Scientist: A lone phenylalanine sits among the aliphatic and charged side chains of this mostly helical site on a Rhodospirillaceae bacterium's 2-amino-thiazoline-4-carboxylic acid hydrolase.

The target sequence is: MAKGNSTQFERFKAQMAVLVPLVRRLREEFGEAKADALVGEVLDAEARTQGERLAAAGRVNRESIWRGAEVFAAGGAMEFETVSESESEFGFDVRRCSYAEHMEKIGATDLGPLLACGADAPTAEGMGIAFERRQTLITGGSCCDFRYRVDSN

The starting minibinder is: SDSEEVTAYMTKIAFQIIYAVLKDRAPDGKVSPADKKTVKELQDMGPEAFKSPTFQEFVRRIRERARAAAQ

Folding the sequences together gives this model.
């Protein structure tokens, strides 16, 4: 369950109601590249902090990461299938994503990579694990193919 | 409550972005006391800040700084 009474997707919709107009206005004032860089820097830093918090809590393993995907999927917001080579090499494929659909619905598909999908890589960086995703639904891919590798070093 | 928690999170991220803008436009990379006051006024408004006259004035001032720097 999402924290409080709202699902993660409901929280995301509320966030986009604020962030989309803000980023649009910044793009008007500074140009797309500069505005997106300033916004991205903030979002990446927040995501890395969240990843560090997860690592400090011992939540950097296959079960915890799949449980995180379940949190994001609450209320049917994502349809995904897990994949796993081992406890240290695993991931999931998202075949349908309400987050991407919402960005399209509000006319903000172009902001999807920055605002909807941009946190995933920095979060993994904060967790200290390898992450790869070759395609996303928001950019026209057939799925979002999340892949993680947790080094046992 | 849940509504208050969502509002607080939205406010945090949005104002971190505003702070990054102010730093980018500061000649020494430091946000001035006047700009910090503006951020506080916007924070006190919560989610409605981005529809407010205060926000419109903030954008106008940043635009003016960019034009002045270009001349």
């Amino acid at each position: 369950m999402a924290k409080g009474n709202s699902t993660q997707f409901e929280r995301f919709k509320a966030q986009m109601a604020v962030l989309v107009p803000l980023v649009r206005r910044l793009r008007e004032e500074f140009g797309e590249a500069k505005a997106d860089a300033l916004v991205g820097e903030v979002l990446d830093a927040e995501a890395r902090t969240q990843g560090e918090r997860l690592a400090a809590a011992g939540r950097v393993n296959r079960e915890s990461i799949w449980r995180g995907a379940e949190v994001f999927a609450a209320g049917g917001a994502m349809e995904f299938e897990t994949v796993s080579e081992s406890e240290s090499e695993f991931g999931f494929d998202v075949r349908r994503c309400s987050y991407a659909e919402h960005m399209e619905k509000i006319g903000a598909t172009d902001l999807g990579p920055l605002l909807a999908c941009g946190a995933d890589a920095p979060t993994a960086e904060g967790m200290g694990i390898a992450f790869e995703r070759r395609q996303t639904l928001i950019t026209g891919g057939s799925c979002c193919d999340f892949r993680y590798r947790v080094d046992s070093n | 409550s849940d509504s208050e928690e969502v509002t607080a999170y939205m406010t945090k991220i949005a104002f971190q972005i505003i702070y990054a803008v102010l730093k980018d436009r500061a000649p020494d990379g430091k946000v001035s006391p006047a700009d910090k006051k503006t951020v506080k006024e916007l924070q006190d408004m919560g989610p409605e800040a981005f529809k407010s006259p205060t926000f419109q004035e903030f954008v106008r001032r940043i635009r003016e700084r960019a034009r002045a720097a270009a001349q």

Colleague: That is target F30. Every structure and binding effect here is inferred by computation, not observed. Each variant is compared with the parent sequence, the best binder so far.

Scientist: How does A14G, in the binder's first helix, look for binding?

Colleague: Very promising: predicted binding improves greatly. Alanine grazes target V18 and L22, glycine only L22, and binder I18 now packs against L22. Losing the methyl may let the helix settle closer. This becomes the parent sequence.

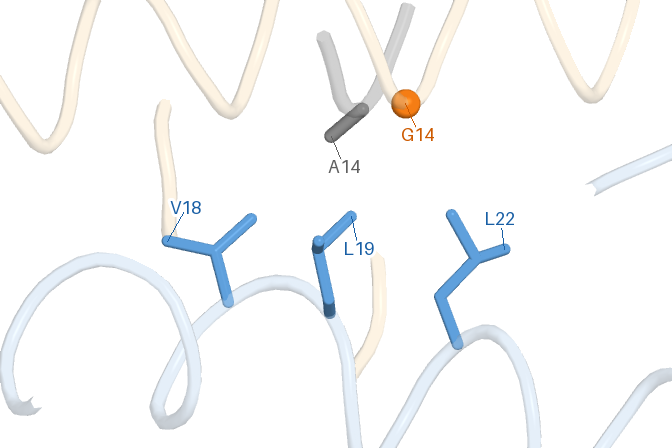
A14G near target V18, L19 and L22, with the old side chain gray, the new orange and target residues blue. Only one of the repeated predictions is pictured each time, with dashes for its possible hydrogen bonds; the text goes by what most predictions agree on, which may be fewer bonds.

Scientist: Do I17W, F50Y and R63F make the binder stickier?

Colleague: No, far less sticky, by prediction. In the parent, I17 touches target L22, V39 and V42, F50 meets V18 and L22, and R63 pairs with E29. The variant has no reliable docking arrangement, so no single mutation can be blamed.

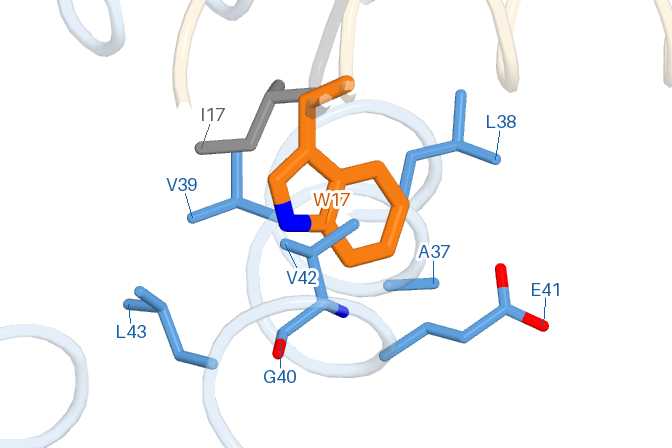
I17W overlaid on the earlier pose, by target L38, V39, V42 and L43.

Scientist: What would you expect M10E to do to binding?

Colleague: Probably weaken it. Methionine lies against target Q15, V18 and L19. Glutamate hydrogen-bonds to the Q15 backbone and touches target A14, but abandons V18 and L19. A charge seems ill suited to that greasy patch.

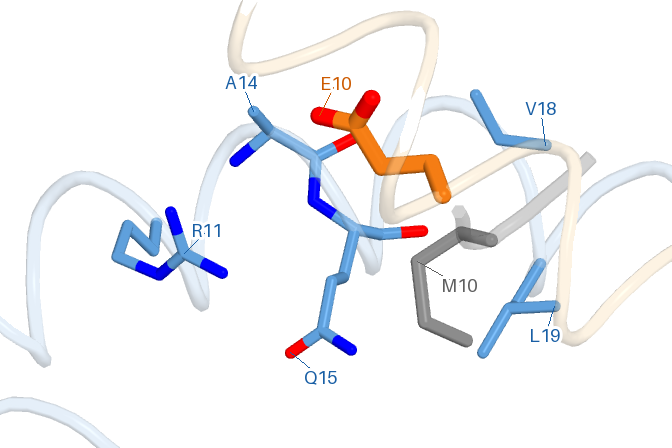
M10E near target A14, Q15, V18 and L19.

Scientist: Determine whether binding rises after I13L, G14L and D24I.

Colleague: No, it is predicted to fall sharply, with no dependable pose. D24I removes a salt bridge to target K34, G14L may crowd target L22, and I13L reshapes the side chain against target E46. Their effects can't be separated.

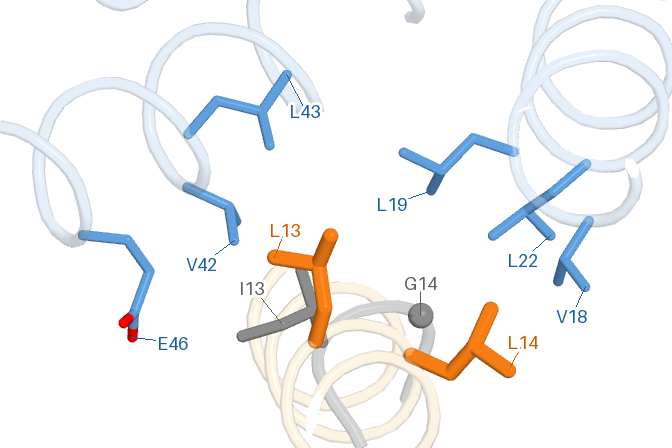
I13L and G14L near target L19, L22, L43 and E46.

Scientist: Does Q16E tend to improve or spoil binding?

Colleague: It seems to do neither in the predictions. Glutamine skims target V42 and E46, glutamate only V42, so this position probably contributes little. The parent stays.

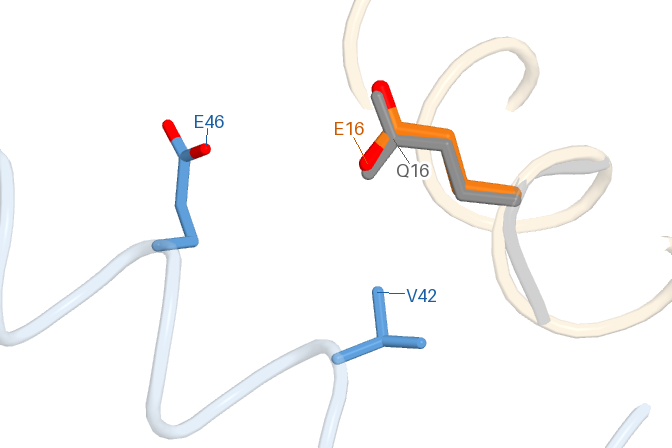
Q16E beside target V42 and E46.

Scientist: Is F50N, in the third helix, worth pursuing?

Colleague: No, it is predicted to bind much worse. The phenyl ring rests on target V18 and L22, whereas small, polar asparagine just brushes V18 and P21. That likely leaves a hydrophobic surface uncovered.

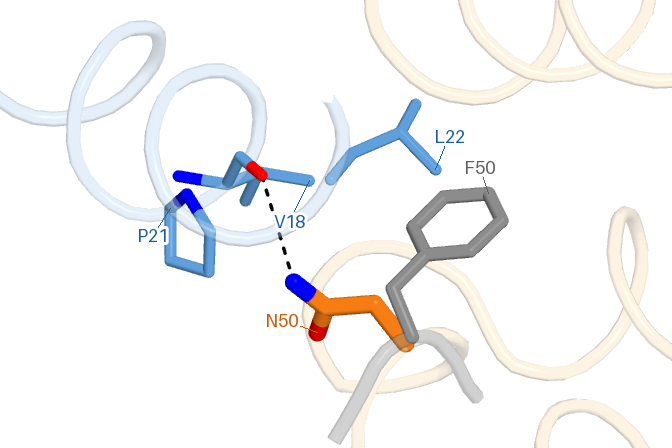
F50N near target V18, P21 and L22.

Scientist: How do I13L, R25Q and F55D look together?

Colleague: Very poor; computed binding deteriorates badly. Binder L13 adds contacts with target L19 and L43, and Q25 still touches target F30. But F55 packs against target L22 and R25, while aspartate holds nothing steadily. I suspect that loss, though it isn't isolated.

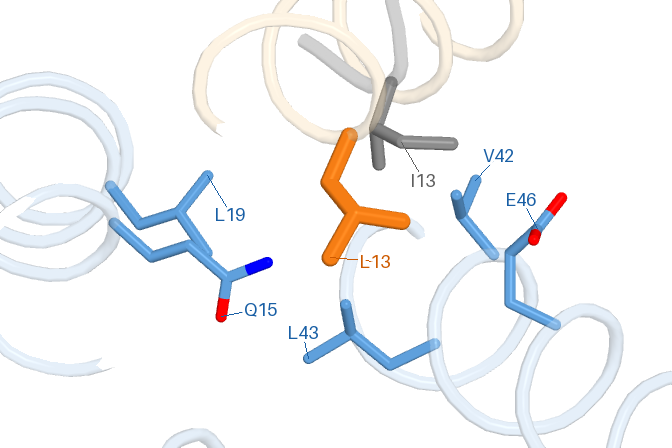
I13L near target L19, L43 and E46.

Scientist: Do T7Q, Q56K and V59L make it stickier?

Colleague: Yes, stickier, as modelled. Glutamine lies against target A14 and V18, which threonine hardly reaches. In the fourth helix, leucine keeps valine's contacts with target L26, E29 and F30 and adds target R25. K56 touches that arginine as glutamine does, despite their like charges. Fuller packing may explain the gain, and all three mutations enter the parent sequence.

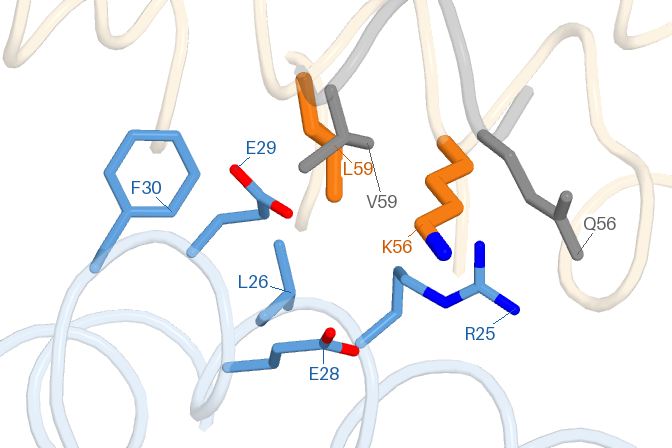
V59L and Q56K near target R25, L26, E29 and F30.

Scientist: What should Q16R do to binding strength?

Colleague: Probably nothing, the predictions say. Arginine swaps a glancing touch on target V42 for a salt bridge with E46. Water may compete for such a pair, cancelling the benefit. It isn't kept.

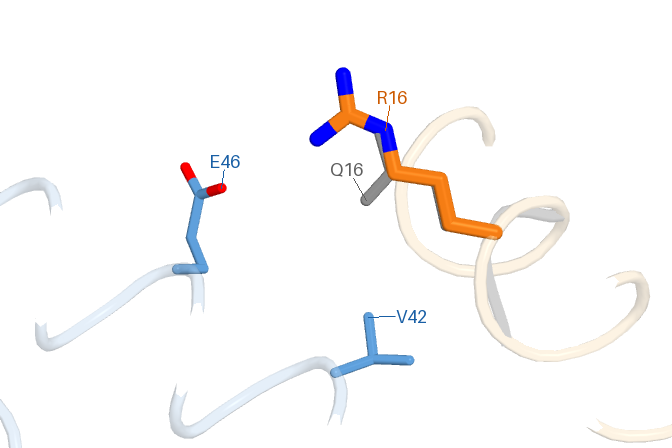
Q16R beside target V42 and E46.

Scientist: Does binding rise after M10V, L59G and R60N?

Colleague: No, predicted binding falls steeply. Valine loses methionine's reach to target L19. Glycine gives up leucine's packing on target R25 through F30 and could loosen its helix. Position 60 only grazes target E29 either way, so the other two mutations are likelier causes.

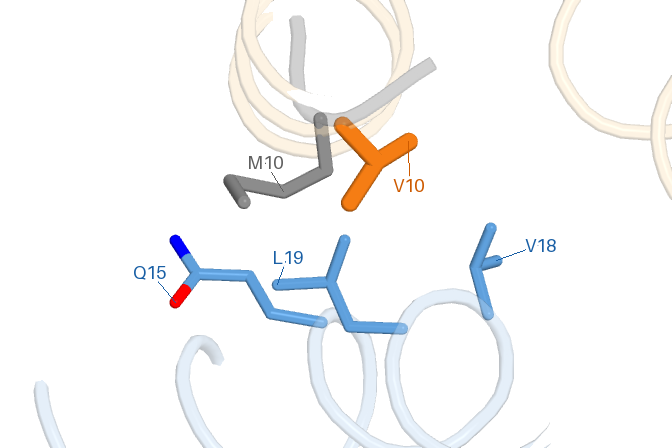
M10V near target Q15, V18 and L19.

Scientist: Do Q16R and R25Q together tend to improve or spoil binding?

Colleague: They tend to improve it, computationally. R16 again bridges to target E46, Q25 keeps arginine's contact with target F30, and binder V21 regains target L26. Since Q16R alone is neutral, R25Q seems to matter, by itself or in combination, perhaps by removing positive charge near target K34. Both join the parent sequence.

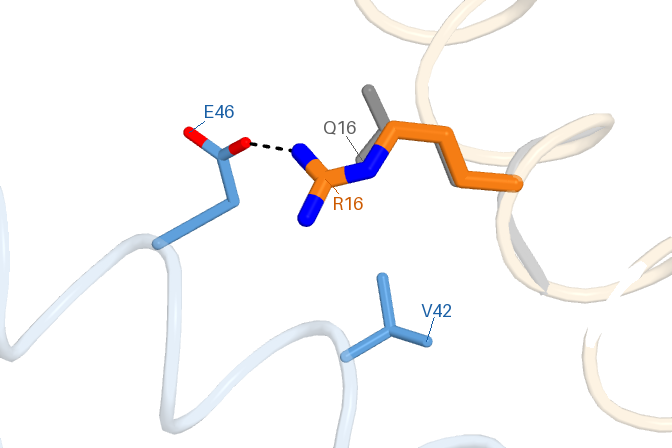
Q16R alongside target V42 and E46.

Scientist: Is the variant with V6R and G14M worth pursuing?

Colleague: No, it should bind far worse, and the modelled pose shifts. Valine nestles against target R11, A14 and Q15; arginine keeps only the like-charged R11. Methionine adds bulk at 14 yet scarcely touches target L22. Either could dislodge the helix.

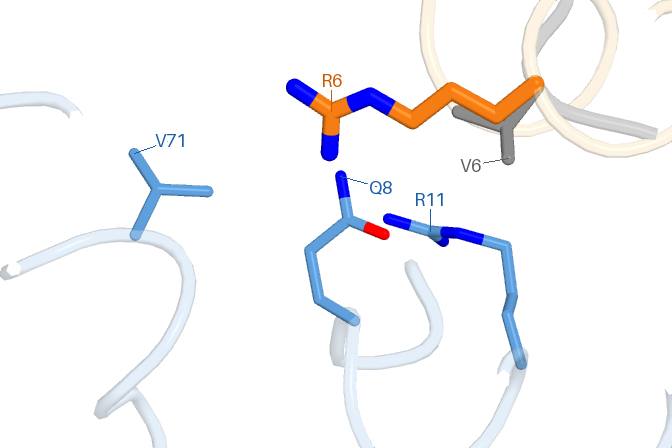
V6R near target Q8, R11 and V71, with the old binder overlaid on the new pose.

Scientist: How do A20I and R60H look?

Colleague: Unremarkable, with predicted binding about unchanged. Both positions go from faint to definite contact: isoleucine against target L38, histidine hydrogen-bonding to target E29. Binder I62 loses target F30, however, possibly offsetting that. Neither is kept.

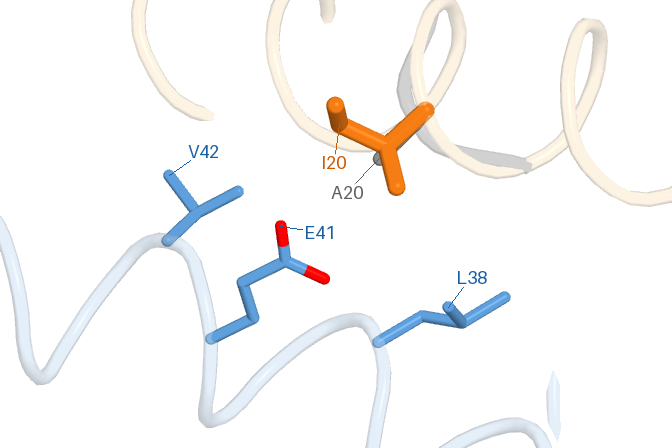
A20I near target L38, E41 and V42.

Scientist: Do G14A and K56R make it stickier?

Colleague: No, much less sticky in the prediction. Unlike lysine, R56 makes no lasting contact with target R25. Alanine still only skims target L22, but binder Q7 loses target A14 and V18. This fits a need for glycine at 14, though K56R may share the blame.

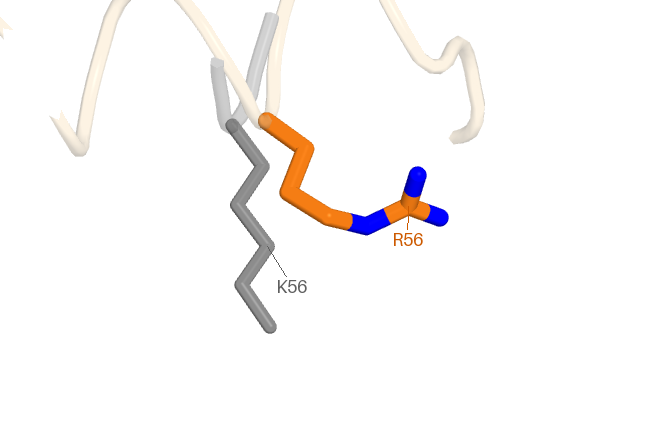
K56R with the old binder overlaid on the new pose and no target residue close enough to draw.

Scientist: What would you expect from Q7Y, Y9K and M10W?

Colleague: Probably no real change in predicted binding. Y7 keeps target A14 and V18, and W10 keeps Q15, V18 and L19, while K9 loses tyrosine's hydrogen bond to target E46. The patch seems to accommodate rings, though gains and losses may cancel. The parent stays.

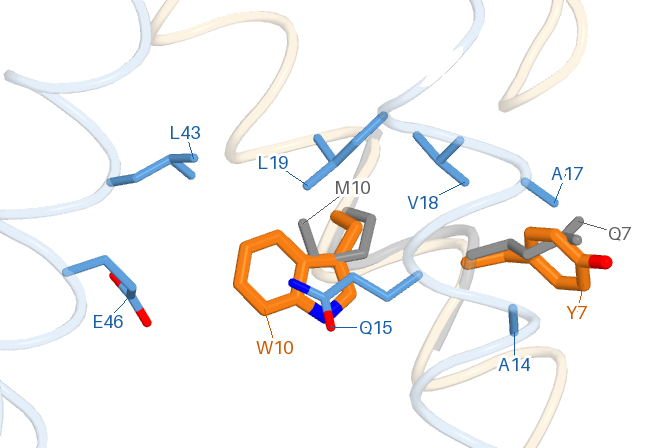
M10W and Q7Y near target A14, Q15, V18 and L19.

Scientist: Determine whether binding rises after F50Y, F55L and R60F.

Colleague: No, computed binding falls. Y50 trades target L22 for A17 and P21, and L55 hardly reaches target L22 and R25, where phenylalanine packs. F60 gains contact with target E29, but perhaps too little to make up for poorer cover on L22.

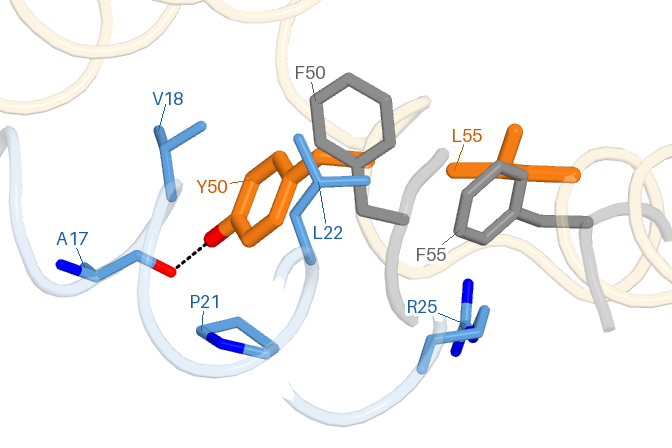
F50Y and F55L near target V18, P21, L22 and R25.

Scientist: Does F50Y alone tend to improve or spoil binding?

Colleague: It tends to spoil predicted binding. Tyrosine keeps target V18 and L22 and adds P21, so the contacts don't explain it. Its hydroxyl may be costly to bury on a nonpolar surface.

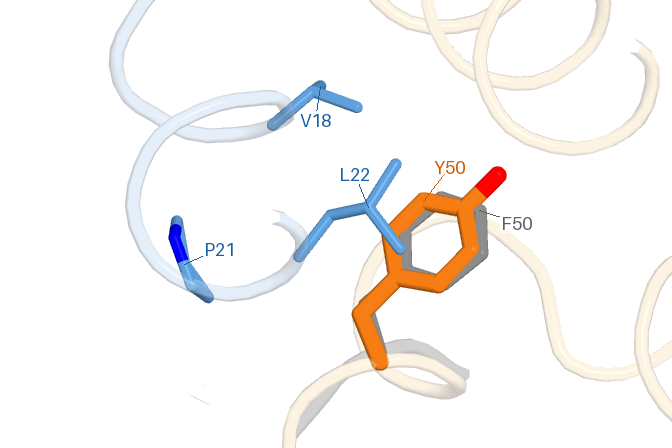
F50Y near target V18, P21 and L22.

Scientist: Which design is best overall?

Colleague: The one carrying T7Q, A14G, Q16R, R25Q, Q56K and V59L. It has a confidently modelled interface and is predicted to bind far better than the start.

Its sequence is: SDSEEVQAYMTKIGFRIIYAVLKDQAPDGKVSPADKKTVKELQDMGPEAFKSPTFKEFLRRIRERARAAAQ

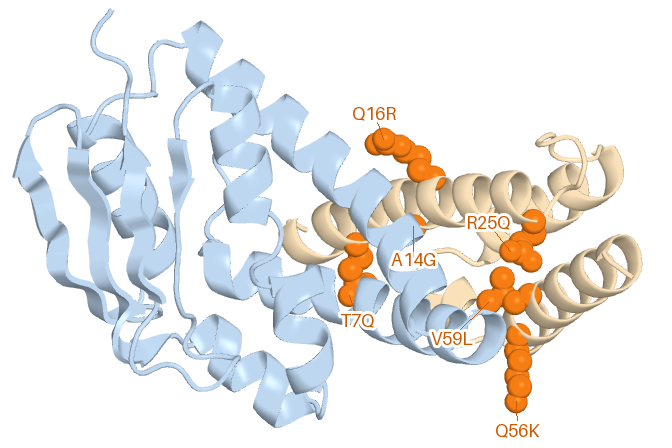
The final complex, target pale blue and binder pale orange, with side chains changed from the start as orange spheres.

Scientist: So what does this target want from a binder?

Colleague: The predictions favor close hydrophobic cover of target V18, L19, L22, L26 and F30. On the binder, the clearest preferences are glycine at 14, phenylalanine at 50 and a large nonpolar side chain at 10. Grouped mutations also suggest phenylalanine at 55, leucine at 59 and neutral glutamine at 25. Binder V6, I17 and V21 extend the packing, while D2, R16, D24 and R63 pair with target R11, E46, K34 and E29, though an added salt bridge alone need not help. The predictions advise against a side chain at 14, a negative charge at 10, a polar group at 50, and shrinking the residues that cover the hydrophobic surface.